Mutating a minibinder against head decoration protein

The binder covers a patch of beta strands on head decoration protein, together with loops near both ends of the target chain. The strands present aromatic and aliphatic side chains, while the loops mix prolines and leucines with charged groups. All structures and binding outcomes described here come from computational prediction, not from measurement.

Target sequence: MSSRQDFAPKLVGTTGQVTFEFLGELAVGETISTEVVTAAVYSGTDAAPSALIDGAAASSGTQVTQALTGGEEGVIYKLTCTITTSAGNTLVKTGFLAVIPDLP

Starting binder, 81 residues: MKKPLSEKEVLEILRLMRKDAIENKGKMSKELEDLYRKYGHSILEYYGISLDEYDEDIPFFAIVQNAFYKYWREEYEKENQ

In silico complex, binder last:
Amino acid sequence: MSSRQDFAPKLVGTTGQVTFEFLGELAVGETISTEVVTAAVYSGTDAAPSALIDGAAASSGTQVTQALTGGEEGVIYKLTCTITTSAGNTLVKTGFLAVIPDLP
Amino acid sequence: MKKPLSEKEVLEILRLMRKDAIENKGKMSKELEDLYRKYGHSILEYYGISLDEYDEDIPFFAIVQNAFYKYWREEYEKENQ
Repeated sequence: MSSRQDFAPKLVGTTGQVTFEFLGELAVGETISTEVVTAAVYSGTDAAPSALIDGAAASSGTQVTQALTGGEEGVIYKLTCTITTSAGNTLVKTGFLAVIPDLP
Repeated sequence: MKKPLSEKEVLEILRLMRKDAIENKGKMSKELEDLYRKYGHSILEYYGISLDEYDEDIPFFAIVQNAFYKYWREEYEKENQ
């Protein structure tokens, strides 16, 4: 079972960000070499969930950050972060993101 | 049917959700997590849903986030147009 990452919701119509933390999964001295974040629909309707992903993921230390845009109201997305490491390992974390309207 | 949260209680949750989304780089604060665990089952039971909040395969937080917004909209927002 891949490790899970918890997120606050994203507000409809705003830019957002998610962070995946790999500190607990990397050995001492092991670093992130590549990082990719993808989006799929968990529940609700969105014909193009990849549009949630705003540009390339970036790594800093043991974290991967991914800017987000768009997203359909009421949809829950499954975000998957896949990294490769300096030791040749492939590691995966997932998280679930709800997209809700802003409050008036 | 008994309402599981007052308008004040659900708005407190929704406002903290907004704050974390905007100011906390999308990270869920401990305070928000505590509110989800405190009220999450009550809101889900109101909609006939039972989930294990600690099961890693169940998106409990995402589901309750949607439920709180839906509840506020259905029970309070529409009456205050």

At the start, the binder's first helix meets target Pro9, Leu11 and the tail around Asp102. Its third helix runs across target Ile76 and Phe96 and reaches Pro104. Each mutant is made from the best design so far and compared with it, and mutations always refer to the binder.

1. What does Asp55Glu + Phe61Leu do? Result: The mutant ranks worse. Loop residue 55, previously just grazing target Arg4, now hydrogen bonds to it through the binder backbone. In the third helix, leucine lies against target Asp6 as phenylalanine did. Losing the broad ring may outweigh the added bond, but neither mutation is tested alone.

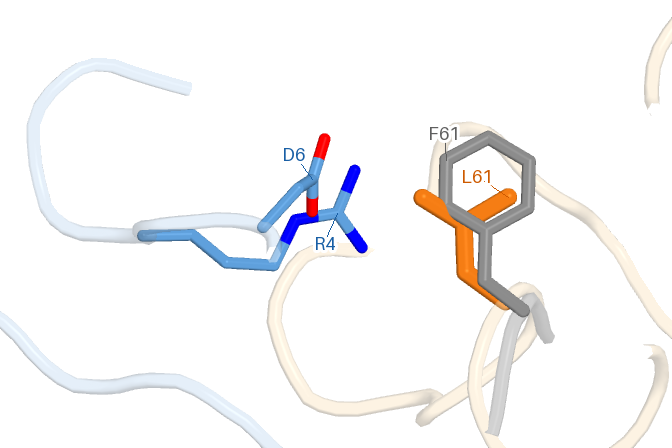
Phe61Leu near target Arg4 and Asp6, with the old side chain in gray, the new one in orange and target residues in blue. Each close-up shows one of several predicted models, with close polar atoms joined by dashes; the discussion ignores those that don't recur across predictions.

2. How does Trp72Tyr fare? Result: Predicted affinity is about the same, and tryptophan stays. Either ring rests on target Pro104 from the third helix, suggesting that a smaller aromatic face serves this proline equally well.

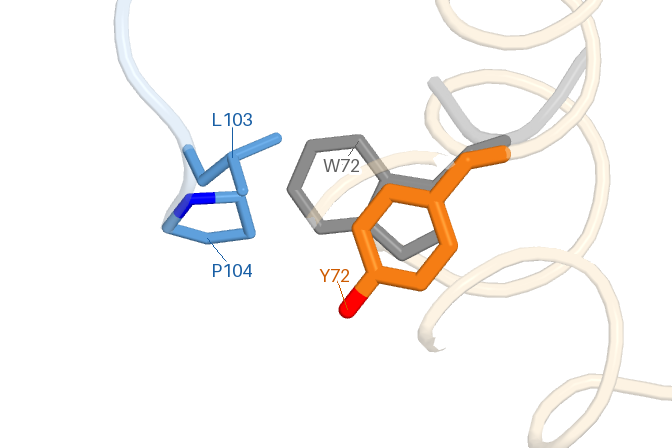
Trp72Tyr beside target Leu103 and Pro104.

3. What follows from Ala21Trp + Gln65Leu? Result: Predicted affinity is far lower. In the first helix, alanine touches target Leu11, whereas tryptophan also reaches Pro9, Lys10 and Gly16 and hydrogen bonds to Thr14. In the third helix, Leu65 gives up glutamine's contact with target Pro9 and only brushes Ala98. Either mutation could be responsible, and a wider spread of contacts is evidently no guarantee of improvement.

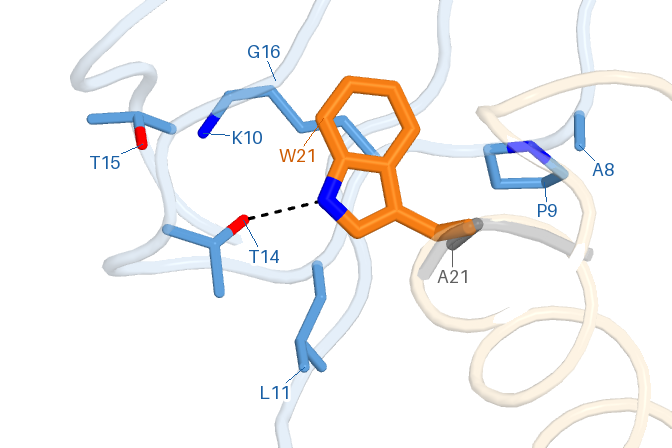
Ala21Trp among target Pro9, Lys10, Leu11, Thr14 and Gly16.

4. Where does Pro59Tyr + Ile63Trp rank? Result: It ranks worse. Tyrosine keeps the loop proline's contacts with target Tyr42 and Phe96. Position 63 in the third helix goes from skimming target Ile76 to packing and hydrogen bonding with Tyr42. These contacts do not explain the decline, though removing proline could loosen the loop.

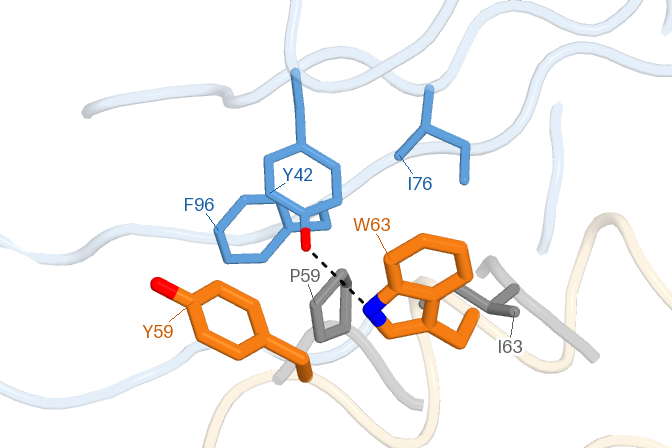
Pro59Tyr + Ile63Trp with target Tyr42, Ile76 and Phe96.

5. What is the effect of Ala62Val? Result: The design ranks far worse. Both side chains sit against target Ile76 and Phe96 from the third helix, but other contacts rearrange: binder Met28 leaves target Phe7, and binder Pro59 leaves target Tyr42. The branched valine probably needs more room than this close fit allows.

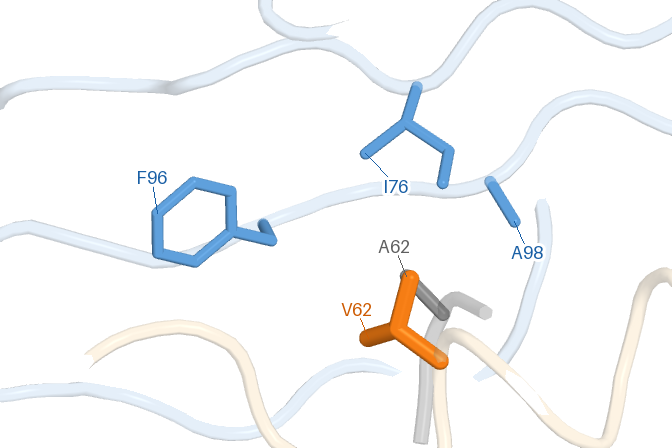
Ala62Val facing target Ile76, Phe96 and Ala98.

6. How does Ala62Leu compare? Result: Predicted affinity is much lower. Alanine's methyl group fits against target Ile76 and Phe96, but with leucine the binder cannot be placed reliably. Hydrophobic character alone appears insufficient here.

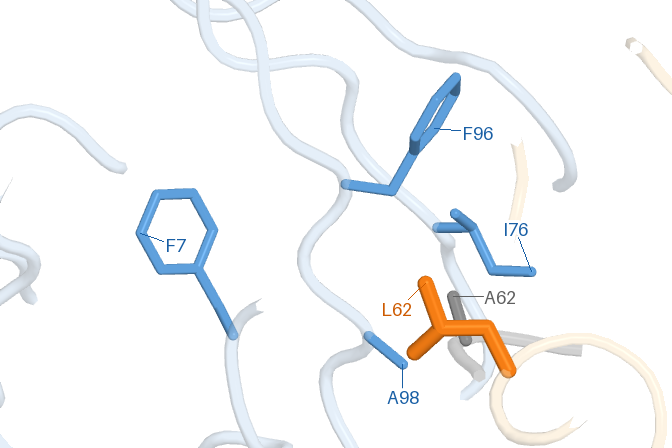
Ala62Leu with target Phe7, Ile76, Phe96 and Ala98.

7. What about Ala62Arg? Result: This mutant ranks far worse. No dependable binding geometry emerges when a long, charged side chain replaces the methyl group on this nonpolar patch. All three replacements are larger than alanine, so limited space is the simplest shared explanation.

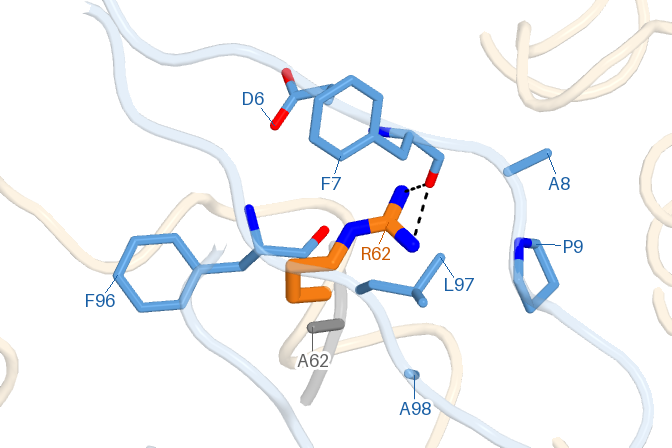
Ala62Arg with target Phe7, Pro9, Phe96 and Ala98.

8. What does Lys25Ile change? Result: Predicted affinity is lower. Isoleucine settles against target Gln17, which the loop lysine hardly reaches, but neighboring binder Gly26 loses its backbone hydrogen bond to target Ala8. First-helix contacts with the target's tail also shift. A branched side chain may alter the loop's shape at a cost greater than the packing gained.

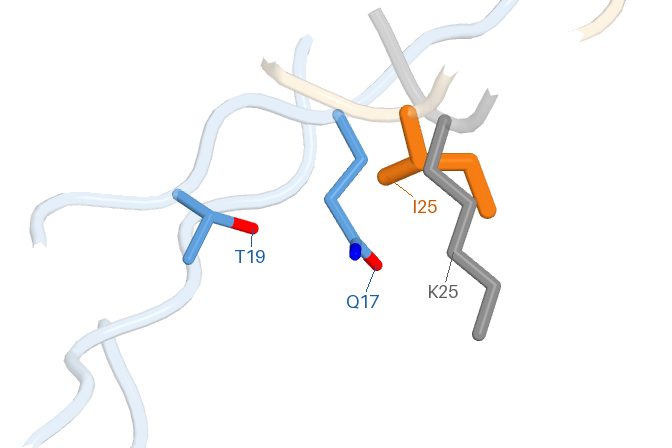
Lys25Ile beside target Gln17 and Thr19.

9. How does the design respond to Asp57Met? Result: It ranks far worse. The loop aspartate has no persistent target partner, and methionine only grazes target Arg4, Tyr42, Lys78 and Phe96. The contacts offer little explanation, although a negative charge may be useful near those basic residues.

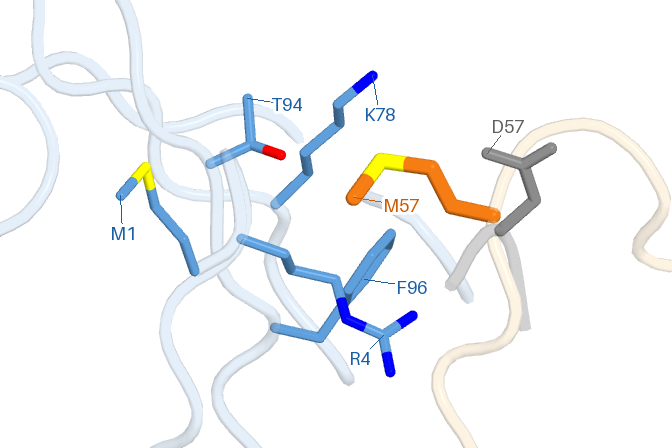
Asp57Met near target Arg4, Lys78 and Phe96.

10. What happens with Asp20Phe? Result: Predicted affinity is far lower. This first-helix aspartate makes only glancing contact with target Ala8, yet the mutant has no trustworthy placement on the target. Lost charge or added bulk could be the cause.

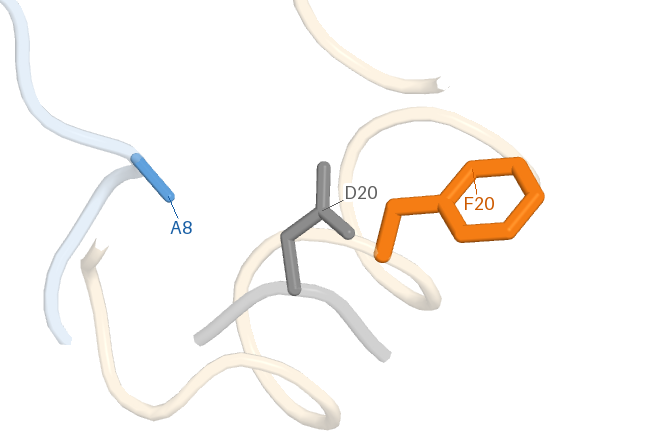
Asp20Phe near target Ala8, with the mutant laid onto the earlier design's pose.

11. Where does Leu14Met + Lys27Phe stand? Result: It ranks about level and is not kept. In the first helix, methionine retains leucine's contact with target Leu103 and adds Pro104. Loop residue 27 goes from brushing target Ala8 to resting on Thr19. Together, the added contacts bring no clear predicted benefit.

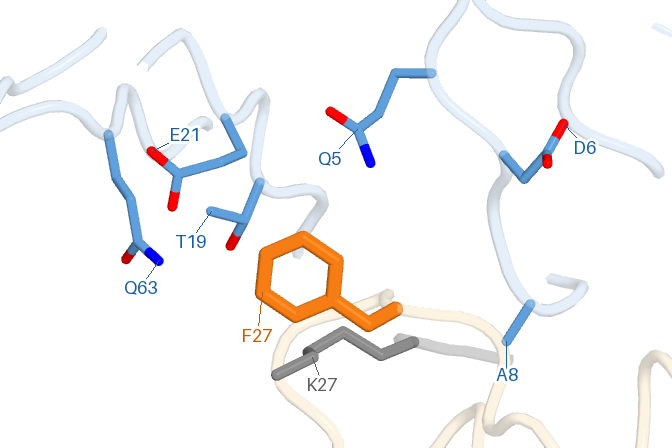
Lys27Phe with target Ala8, Thr19 and Gln63.

12. What does Gly26Val bring? Result: The mutant ranks worse. Valine touches target Thr19, but glycine's backbone hydrogen bond to target Ala8 disappears, as does the contact of binder Met28 with target Phe7. Glycine probably permits a loop shape that valine cannot easily adopt.

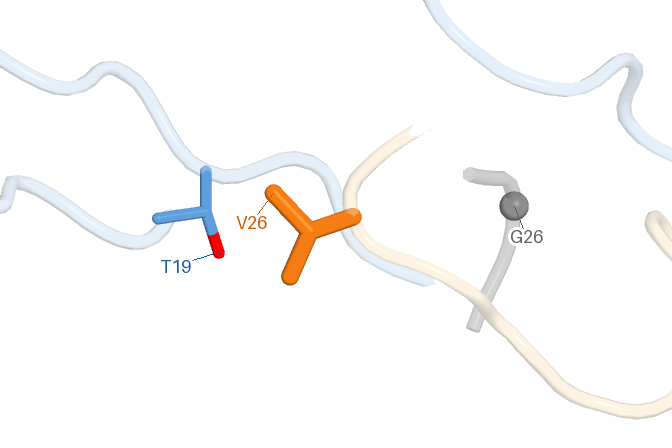
Gly26Val beside target Thr19, with the old binder laid onto the new pose.

13. How does Lys27Arg + Arg73Trp fare? Result: Predicted affinity is higher, and both mutations are carried forward. Where lysine skims target Ala8, Arg27 lies against target Thr19 and hydrogen bonds to Gln63. In the third helix, binder Trp73 gives up a salt bridge to target Glu73 and finds no lasting partner. Binder Gln65 also gains a hydrogen bond to the backbone of target Phe7. Arginine's ability to pack and donate hydrogen bonds at once plausibly helps at position 27, but the two mutations' effects cannot be separated.

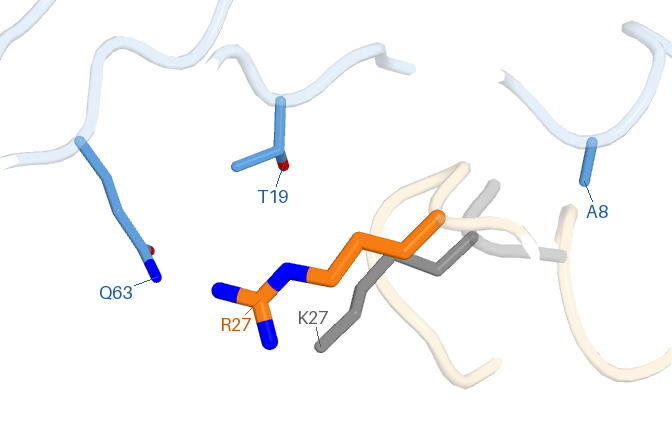
Lys27Arg with target Ala8, Thr19 and Gln63.

14. What comes of Glu56Lys + Trp72Met? Result: It ranks far worse than the new best design so far. Loop residue 56 loses its backbone hydrogen bond to target Arg4, which the lysine may repel. Met72 keeps target Leu103 but loses Pro104, now touched by binder Trp73. The charge reversal, the missing ring or both could matter.

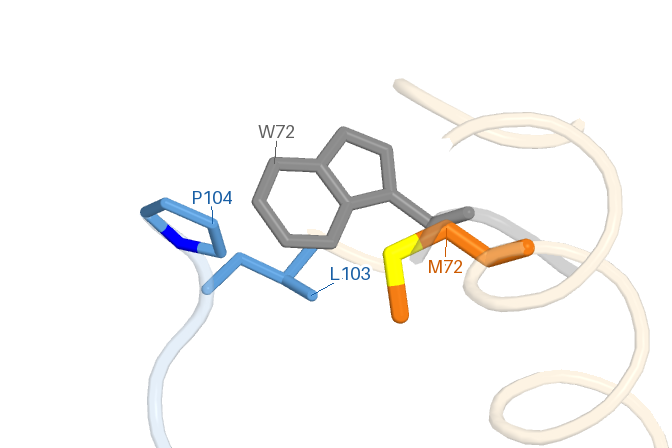
Trp72Met beside target Leu103 and Pro104.

15. What is the effect of Pro59Leu + Gln65Tyr? Result: Predicted affinity is much lower. Beforehand, Pro59 rests on target Tyr42 and Phe96, while Gln65 bonds to the backbone of target Phe7 and touches Pro9 and Ala98. The mutant's placement is too uncertain to read new contacts, and neither mutation can be singled out.

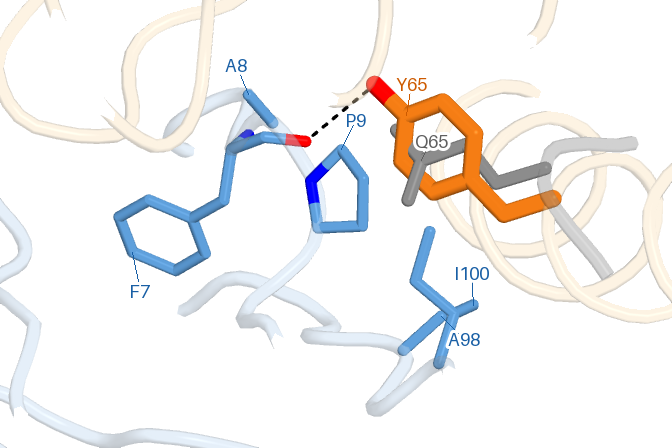
Gln65Tyr with target Phe7, Pro9 and Ala98.

16. Where does Ser50Glu rank? Result: It ranks far worse. Neither side chain holds a target contact from this loop position. Elsewhere, binder Asp57 gains a salt bridge to target Lys78, while binder Leu11 and Met28 lose target Leu103 and Asp6, respectively. These mixed changes do not account for so large a drop.

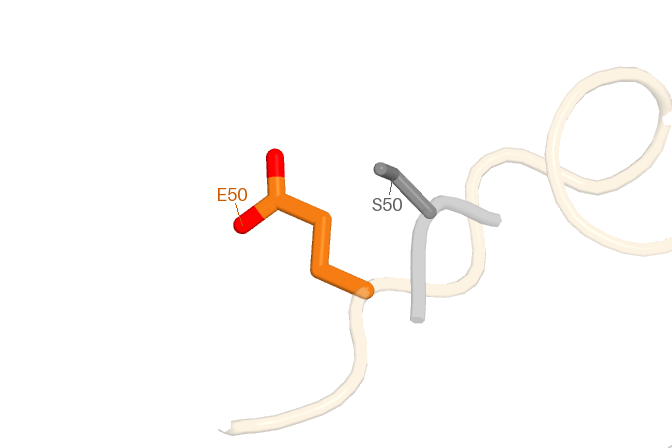
Ser50Glu, with no target residue close enough to be drawn.

17. What does Gln65Phe do? Result: Predicted affinity is far lower. The ring lies against target Gly74, Ile76, Ala98 and Ile100, but glutamine's hydrogen bond to the backbone of target Phe7 and its contact with Pro9 are gone. The binder shifts, and its Ile22 leaves target Leu11. All three mutants that replace Gln65 rank far worse, consistent with a preference for a slender polar side chain, though only this one isolates the position.

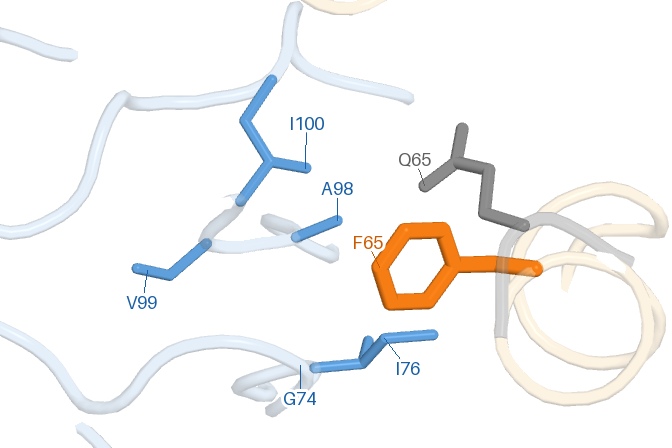
Gln65Phe with target Gly74, Ile76, Ala98 and Ile100, the old binder laid onto the new pose.

18. What happens with Asn66Leu? Result: The mutant ranks better and becomes the best design so far. In the preceding design, this third-helix asparagine only skims a largely nonpolar patch. Leucine packs against target Gly74, Ile76 and Ala98 there, and binder Met17, Arg18 and Tyr69 gain contact with target Leu103, though a few other contacts lapse. A hydrophobic side chain of similar shape probably suits this surface better than an amide, and leucine also favors a helix.

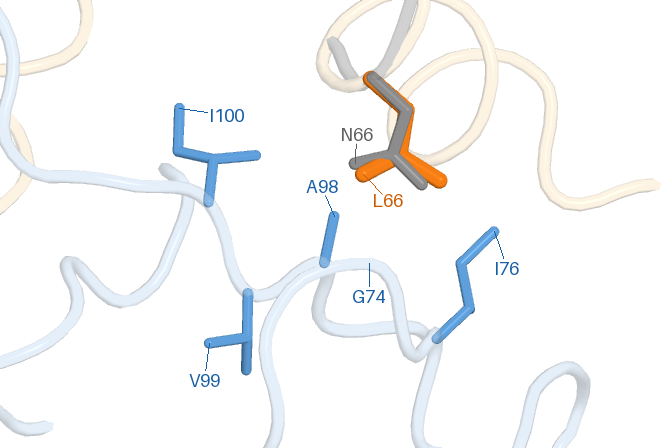
Asn66Leu facing target Gly74, Ile76 and Ala98.

19. How does Arg18His compare? Result: It ranks far worse. Histidine preserves this first-helix position's packing against target Leu11 and Leu103, but loses the salt bridge to Asp102 and the hydrogen bond to the Leu103 backbone. Being shorter and mostly uncharged, it likely cannot hold the target's tail as arginine does.

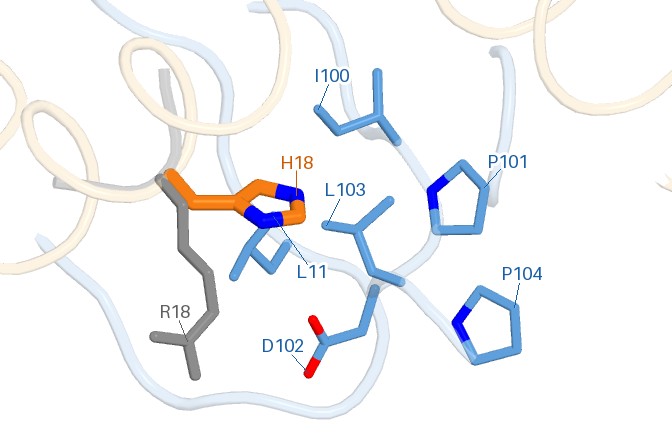
Arg18His with target Leu11, Asp102 and Leu103.

The best design overall is mutant 18, carrying Lys27Arg + Asn66Leu + Arg73Trp. It ranks far better than the starting binder, and its interface is predicted with confidence.

Final sequence: MKKPLSEKEVLEILRLMRKDAIENKGRMSKELEDLYRKYGHSILEYYGISLDEYDEDIPFFAIVQLAFYKYWWEEYEKENQ

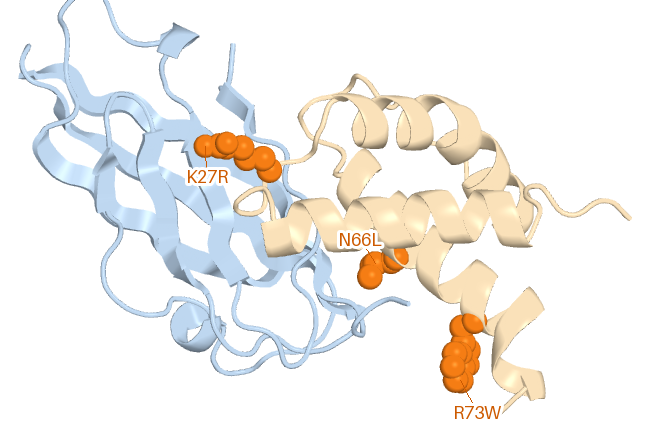
The whole final complex, with the target in pale blue, the binder in pale orange and side chains that differ from the start as orange spheres.

Against the target's strands, the predictions favor closely sized nonpolar side chains: binder Pro59 on target Tyr42 and Phe96, a small Ala62 on target Ile76 and Phe96, and Leu66 on target Gly74, Ile76 and Ala98. At binder position 72, either tryptophan or tyrosine serves against target Pro104.

Around that core, they favor specific polar interactions. Binder Arg18 pairs with target Asp102, Gln65 bonds to the backbone of target Phe7, and Gly26 meets the backbone of target Ala8. Binder Arg27, reaching target Thr19 and Gln63, is supported only in combination with Trp73.

The predictions argue against enlarging Ala62, placing branched hydrophobic residues at binder positions 25 and 26, and trading hydrogen bonds to the target backbone for extra packing. They also favor keeping binder Asp20, Ser50 and Asp57 over the replacements tried, so a residue with little target contact should not be assumed free to change.